Antibody Fv design against a YlxR family protein

The target is a YlxR family protein from Thermodesulfobacteriota: MRNPARSSREKQMVRTCVGCGGKFTKSELIRYVWCDSGPVPDPAQRALGRGAYCCKQKKCSDRFLKKRKIWRRVFRLSSDL

The starting Fv, numbered sequentially along each chain, is: VH: EVQLVESGGGLIQPGGSLRLSCAASGLTFSRTYMHWVRQAPGKGLEWVSVLTTAGDTTYADSVKGRFTISRNNSKNTLYLQMNSLRAEDTAIYYCARFFIFSLDSWGQGTLVTVSS VL: DIQMTQSPSSVSASVGDRVTITCRASQGVSSFLAWYQQKPGKAPQLLIYAADDLHSGVPPRFSGSGSGTDFTLTITSLQPEDFASYYCQQGDWDLPFTFGGGTKVEIK

In silico complex, binder last:
Amino acid sequence: MRNPARSSREKQMVRTCVGCGGKFTKSELIRYVWCDSGPVPDPAQRALGRGAYCCKQKKCSDRFLKKRKIWRRVFRLSSDL
Amino acid sequence: EVQLVESGGGLIQPGGSLRLSCAASGLTFSRTYMHWVRQAPGKGLEWVSVLTTAGDTTYADSVKGRFTISRNNSKNTLYLQMNSLRAEDTAIYYCARFFIFSLDSWGQGTLVTVSS
Amino acid sequence: DIQMTQSPSSVSASVGDRVTITCRASQGVSSFLAWYQQKPGKAPQLLIYAADDLHSGVPPRFSGSGSGTDFTLTITSLQPEDFASYYCQQGDWDLPFTFGGGTKVEIK
Repeated sequence: MRNPARSSREKQMVRTCVGCGGKFTKSELIRYVWCDSGPVPDPAQRALGRGAYCCKQKKCSDRFLKKRKIWRRVFRLSSDL
Repeated sequence: EVQLVESGGGLIQPGGSLRLSCAASGLTFSRTYMHWVRQAPGKGLEWVSVLTTAGDTTYADSVKGRFTISRNNSKNTLYLQMNSLRAEDTAIYYCARFFIFSLDSWGQGTLVTVSS
Repeated sequence: DIQMTQSPSSVSASVGDRVTITCRASQGVSSFLAWYQQKPGKAPQLLIYAADDLHSGVPPRFSGSGSGTDFTLTITSLQPEDFASYYCQQGDWDLPFTFGGGTKVEIK
């Protein structure tokens, strides 16, 4: 017997948006990973490395993708490299 | 100082195959999303394909099933295998690097001419 | 399937003129819009990404604006090196890109 709407499965798919701080399911968010010179989208959610999640709204994506200081904190680019 | 250099273009008959190469330097190639974009003579730009660092690929409908994007990270080289070529595939082919939903570095292109 | 309609297809202008190019998406989308310059026989070069951010080395006479479906590129004082073709491009997190049809800026 399958129960795909179980609350524990939904809780495992929740992440915090780095743009607004809200909590959303992974399907409501875009995963980003660090690439050579900036974040890149990972729509298949398979890319290696630390992931950051951001909701699809322009306000959130602009905040995250246009502010380089946020990138250093979110991806821990200094000591973890 | 990113440099992208395409090669492998030429004259080919319809139904033929070509493999394009894009040699990259001045970047960390294995951590870069790469695109192919083409431009028919006298026409605008047409997106062709993207390859992610995880190996995911996506293609324009016009080339899906006929073209394959790939890379060799040890050689810093991107490829486009083009099969079943048609006259409408005639274009200059550019490779380009992804940056924030744009293409911030482009090669100079290689010309592919498909005609009898 | 998003289509990008760019206008005008060409414009004749003089050095010093203000030039505005528009790009319209077929659907209201929250997407990152880029603008490219292409000179004859050359590859395109990125001017603006994320609708309004200047790419490194691009002169400040270039600016981008817009959101939703309507975007503009503005050159506030046209210079001789600005006579070229210009393209908009929409992209989004699922990775395919769409280019506009282009605008040729010609000397009057």

All structures and binding outcomes here come from computation rather than measurement.

With heavy-chain A54M/R97N/F98T in place, the binder appears to fall far short of the starting design, the first baseline. Originally, A54 lies against target A47 and hydrogen-bonds through its backbone to R46, R97 forms a salt bridge with target D36, and F98 covers target V40 and P41. The variant has no reliable pose. Crowding, lost charge and lost aromatic surface are all plausible causes.

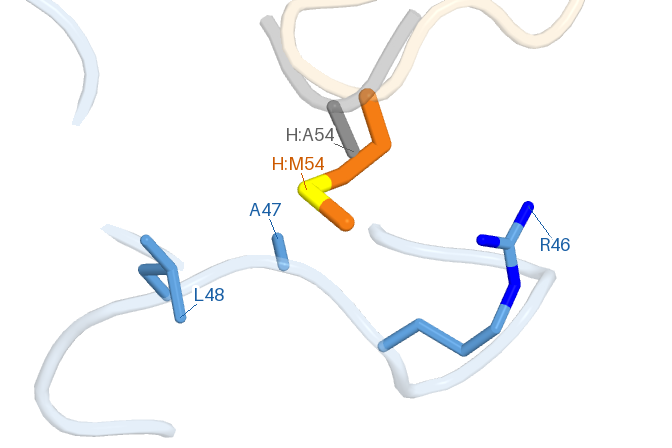
Heavy-chain A54M near target R46, A47 and L48, with the old side chain gray, the new one orange and target residues blue. The close-ups each come from a single predicted structure, whose polar contacts are dashed; the description keeps to bonds found in a majority of the models.

Bearing heavy-chain I100L and light-chain S30A/F32E, the binder is predicted to bind less strongly than the baseline. L100 keeps target P39 and W71 but loses L65. A30 exchanges a hydrogen bond to the target K56 backbone for contact with K58. E32 loses target S61 and sets a carboxylate against L65, probably a poor match for that nonpolar side chain.

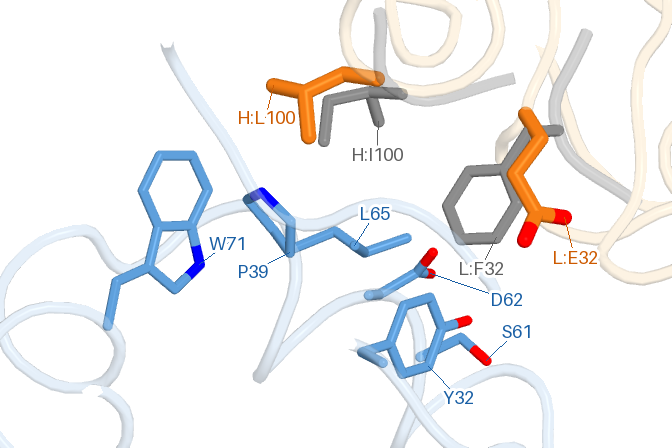
Heavy-chain I100L and light-chain F32E with target P39, S61, L65 and W71.

With heavy-chain A54E, the binder likely ranks below the baseline. Glutamate might seem a natural partner for target R46, but no salt bridge forms. The backbone hydrogen bond goes, E54 only grazes target R46 and A47, and heavy-chain T28 stops packing against target D36. This CDR-H2 position seems to depend on a close fit that alanine allows.

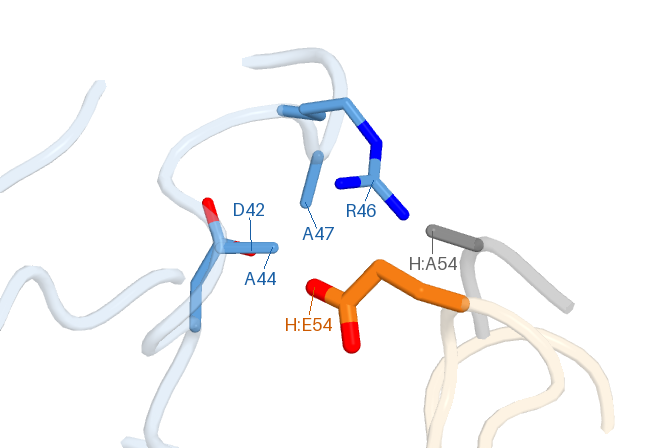
Heavy-chain A54E beside target D42, R46 and A47.

For the heavy-chain T32R variant, the predicted verdict is an improved binder, and it becomes the baseline. In CDR-H1, threonine hardly reaches target C35 and D36. Arginine lies along D36, forms a salt bridge with it and hydrogen-bonds to target S37. Its reach and charge apparently outweigh the contacts with D36 that heavy-chain T28 and R31 give up.

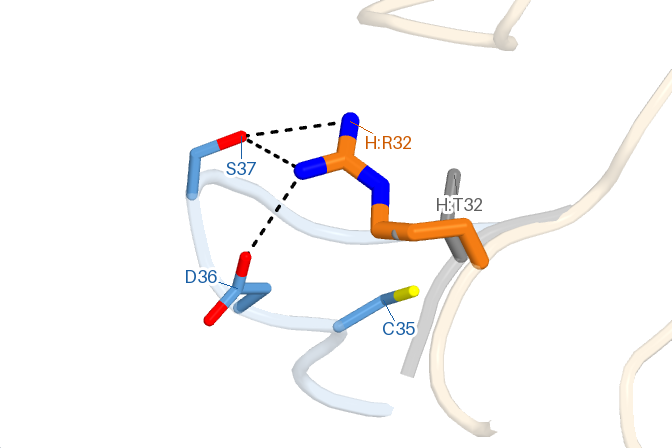
Heavy-chain T32R beside target C35, D36 and S37.

The sequence containing light-chain S31N is predicted to bind far more loosely than the baseline. Both serine and asparagine hydrogen-bond to target D62, and asparagine adds packing against it, so the contacts do not explain the loss. The pose shifts, which may mean that CDR-L1 cannot fit the larger side chain without moving the binder.

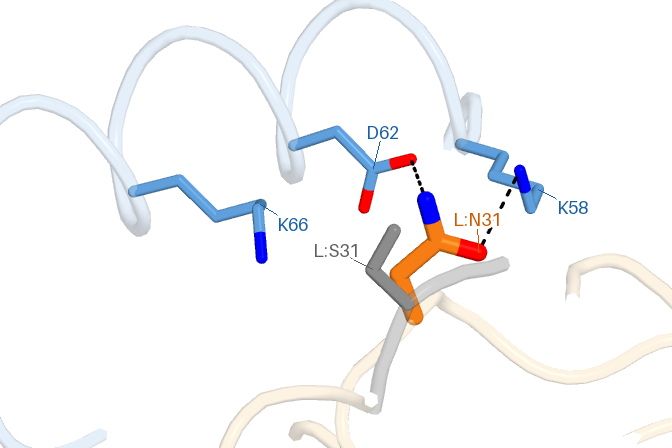
Light-chain S31N with target K58, D62 and K66.

With heavy-chain R32L/I100F and light-chain S31E in place, the binder appears to underperform the baseline by a wide margin. No dependable pose emerges. Leucine cannot reproduce arginine's polar bonds to target D36 and S37, phenylalanine adds bulk where I100 meets target W71, and glutamate brings like charge toward target D62. Any of these could contribute.

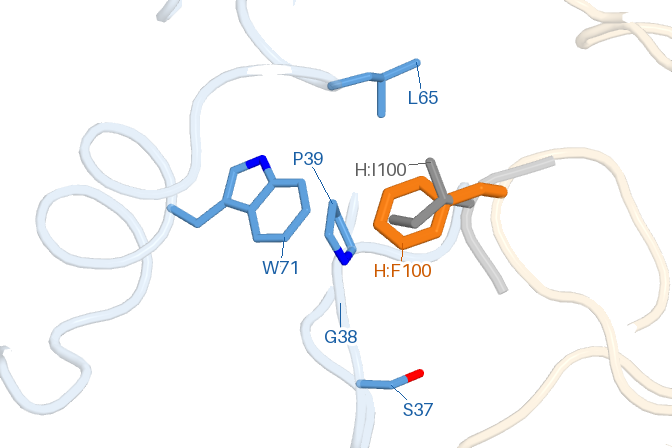
Heavy-chain I100F among target P39, L65 and W71.

Bearing heavy-chain R32L/D56Y and light-chain W93F, the binder has weaker predicted binding than the baseline. L32 still touches target D36, but the salt bridge and the bond to S37 disappear. Y56 rests on target P43, escaping the like charge of D42 while giving up a salt bridge to R46. F93 preserves tryptophan's contacts with target I30 and K56. The lost ion pairs are the likelier cost, despite some new packing elsewhere.

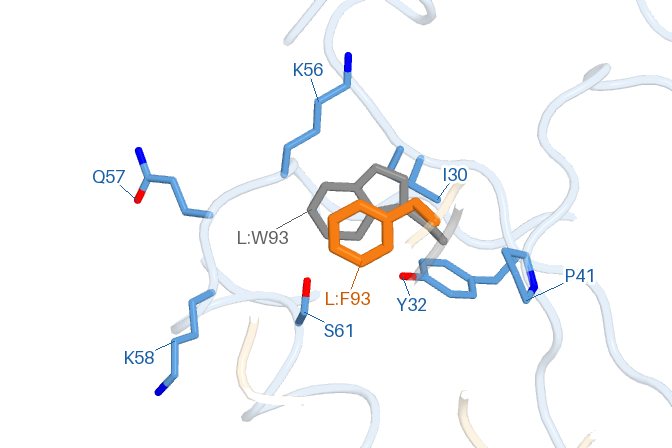
Light-chain W93F with target I30, Y32 and K56.

With heavy-chain Y33S and light-chain F32Q/Y49K, the binder likely ranks alongside the baseline, which is retained. S33 loses tyrosine's packing on target V40 and P41 and its bond to the P41 backbone. Q32 leaves target S61 and L65 to touch K58 and hydrogen-bond to D62. K49 replaces a hydrogen bond to target R68 with a like-charge approach. The pose shifts, and heavy-chain D56 loses target R46. New contacts from heavy-chain T28 to target C35 and D36 may compensate, though the contacts do not fully explain the tie.

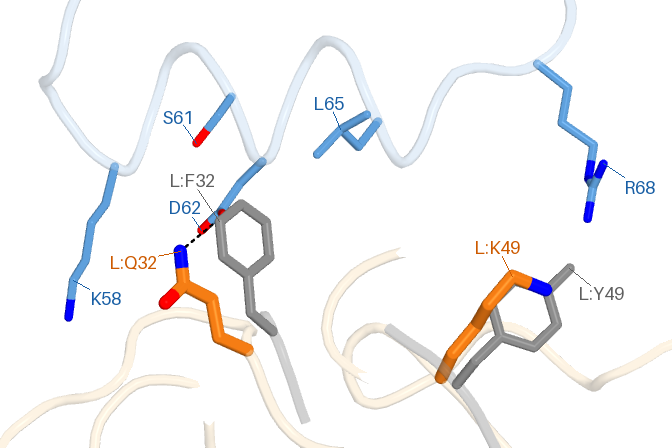
Light-chain F32Q/Y49K with target K58, D62, L65 and R68.

For the light-chain Y49D variant, the predicted verdict is a severely impaired binder. This framework tyrosine hydrogen-bonds to target R68. Aspartate offers a complementary charge, yet no credible pose results. Its short side chain may be a poor substitute for tyrosine's reach and bulk.

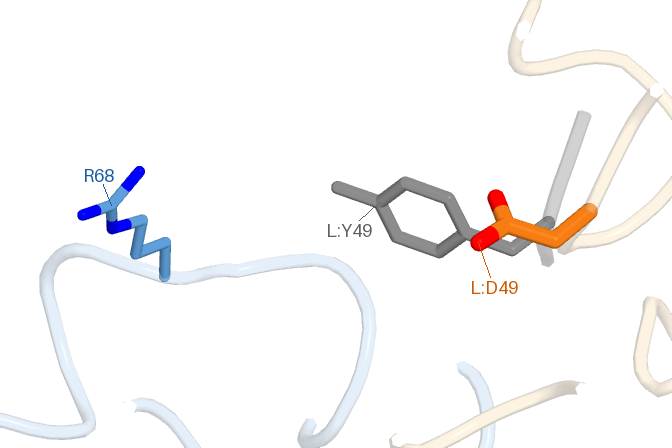
Light-chain Y49D near target R68.

The sequence containing heavy-chain A54I and light-chain D92V/W93A is expected to bind much more loosely than the baseline. Its pose is unresolved. Isoleucine adds a branched side chain beside target R46 and A47. In CDR-L3, valine removes the charge that pairs with target K58, and alanine removes the ring resting on target I30 and K56. Their separate costs are unknown.

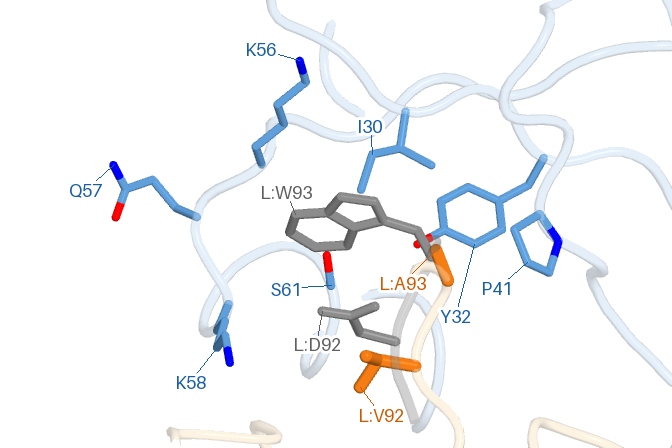
Light-chain D92V/W93A with target I30, K56 and K58.

With light-chain F32M in place, the binder appears to outbind the baseline, and replaces it. Phenylalanine contacts target S61 and L65, whereas methionine contacts L65 and K66. A flexible nonpolar chain probably follows this helix better than a rigid ring, covering both the leucine and the hydrocarbon part of the lysine.

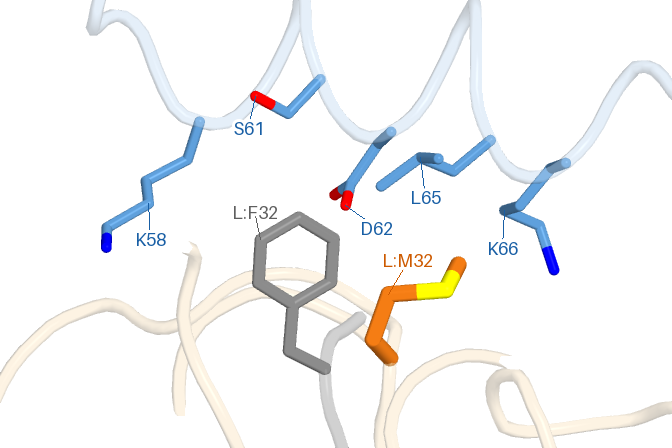
Light-chain F32M with target S61, L65 and K66.

Bearing heavy-chain I100M and light-chain D53S/P96R, the binder is predicted to bind more strongly, and all three substitutions enter the baseline. I100 by now touches only target W71, while M100 spans P39 and W71. Neither light-chain position holds a lasting target contact before or after. Some packing elsewhere is lost, including heavy-chain F101 on target Y32. Methionine's reach is the most visible explanation, but indirect effects from the other two cannot be excluded.

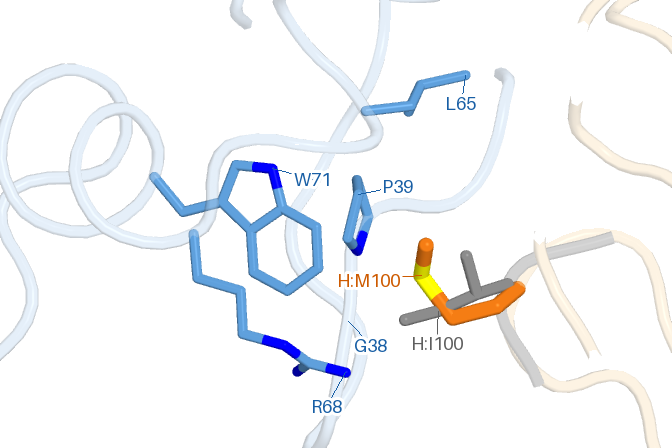
Heavy-chain I100M with target P39, L65 and W71.

With heavy-chain R31K/F98I and light-chain Y49D, the binder likely ranks below the baseline. Position 31 stays at the fringe of target C35 and D36. I98 retains target V40 but loses P41, as does heavy-chain Y33. D49 does form a salt bridge with target R68 here, and heavy-chain M100 gains target G38 and L65. Uncovering P41 or removing the tyrosine may outweigh those gains.

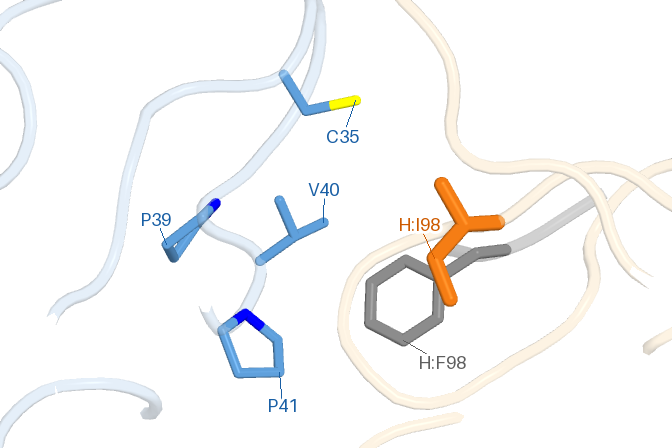
Heavy-chain F98I with target P39, V40 and P41.

For heavy-chain R32K/M100V with light-chain L95W, the predicted verdict is a greatly impaired binder. K32 forms a salt bridge with target D36, which R32 only lies against in this baseline. W95 touches target P41 as leucine does. The shorter V100 loses both target P39 and W71, making it the leading suspect, though it is not tested alone.

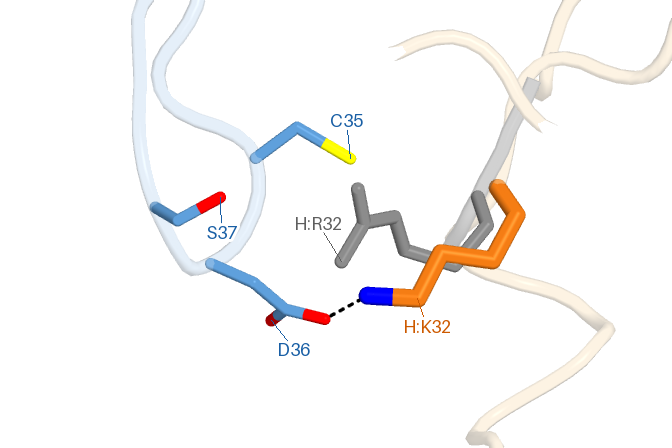
Heavy-chain R32K beside target C35, D36 and S37.

The sequence containing heavy-chain A54G and light-chain A50L/D52E is predicted to bind more loosely than the baseline. G54 loses its packing and backbone bond to target R46, perhaps through added flexibility. L50 packs against target L65 and K66 but forfeits a backbone bond to K66, and light-chain M32 loses that lysine too. E52 keeps the salt bridge to K66. The extra leucine surface seems to displace useful contacts.

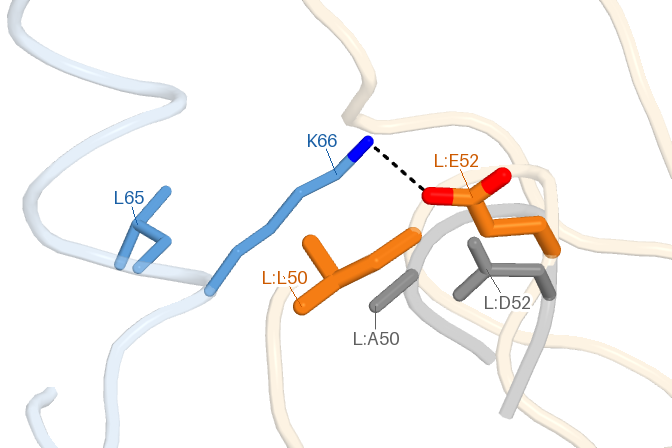
Light-chain A50L/D52E with target L65 and K66.

The best design carries heavy-chain T32R/I100M and light-chain F32M/D53S/P96R. It has a confidently modelled interface and far better predicted binding than the start: VH: EVQLVESGGGLIQPGGSLRLSCAASGLTFSRRYMHWVRQAPGKGLEWVSVLTTAGDTTYADSVKGRFTISRNNSKNTLYLQMNSLRAEDTAIYYCARFFMFSLDSWGQGTLVTVSS VL: DIQMTQSPSSVSASVGDRVTITCRASQGVSSMLAWYQQKPGKAPQLLIYAADSLHSGVPPRFSGSGSGTDFTLTITSLQPEDFASYYCQQGDWDLRFTFGGGTKVEIK

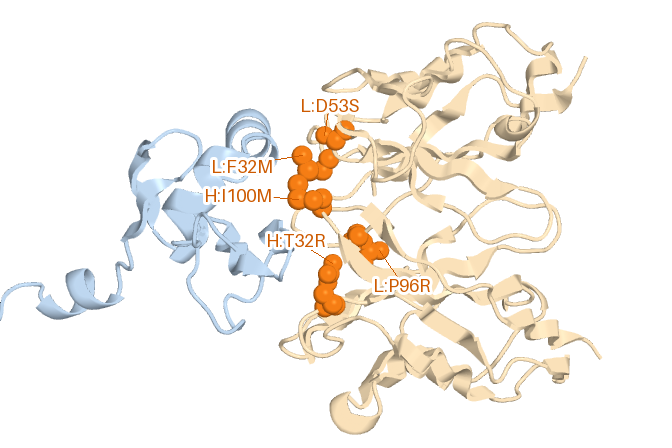
The final complex, with the target pale blue, the binder pale orange and side chains that differ from the start as orange spheres.

The predictions favor a nonpolar center, with aromatic heavy-chain Y33, F98 and F101 around target V40, P41 and L65, although one shifted variant tolerates losing Y33. They favor flexible methionines at light-chain 32, against target L65 and K66, and, less certainly, at heavy-chain 100, against target P39 and W71. Target D36 suits a long, basic side chain at heavy-chain 32. The best design also keeps aspartates at heavy-chain 56 and light-chain 52 and 92, paired with target R46, K66 and K58 respectively, and light-chain W93 against target I30, P43 and K56.

The predictions favor leaving heavy-chain A54 and light-chain S31 and Y49 alone, and probably light-chain A50 too. They argue against enlarging these small residues, shortening heavy-chain 100, or adding an acid simply because a target arginine is near, since heavy-chain A54E and light-chain Y49D each weaken predicted binding on their own.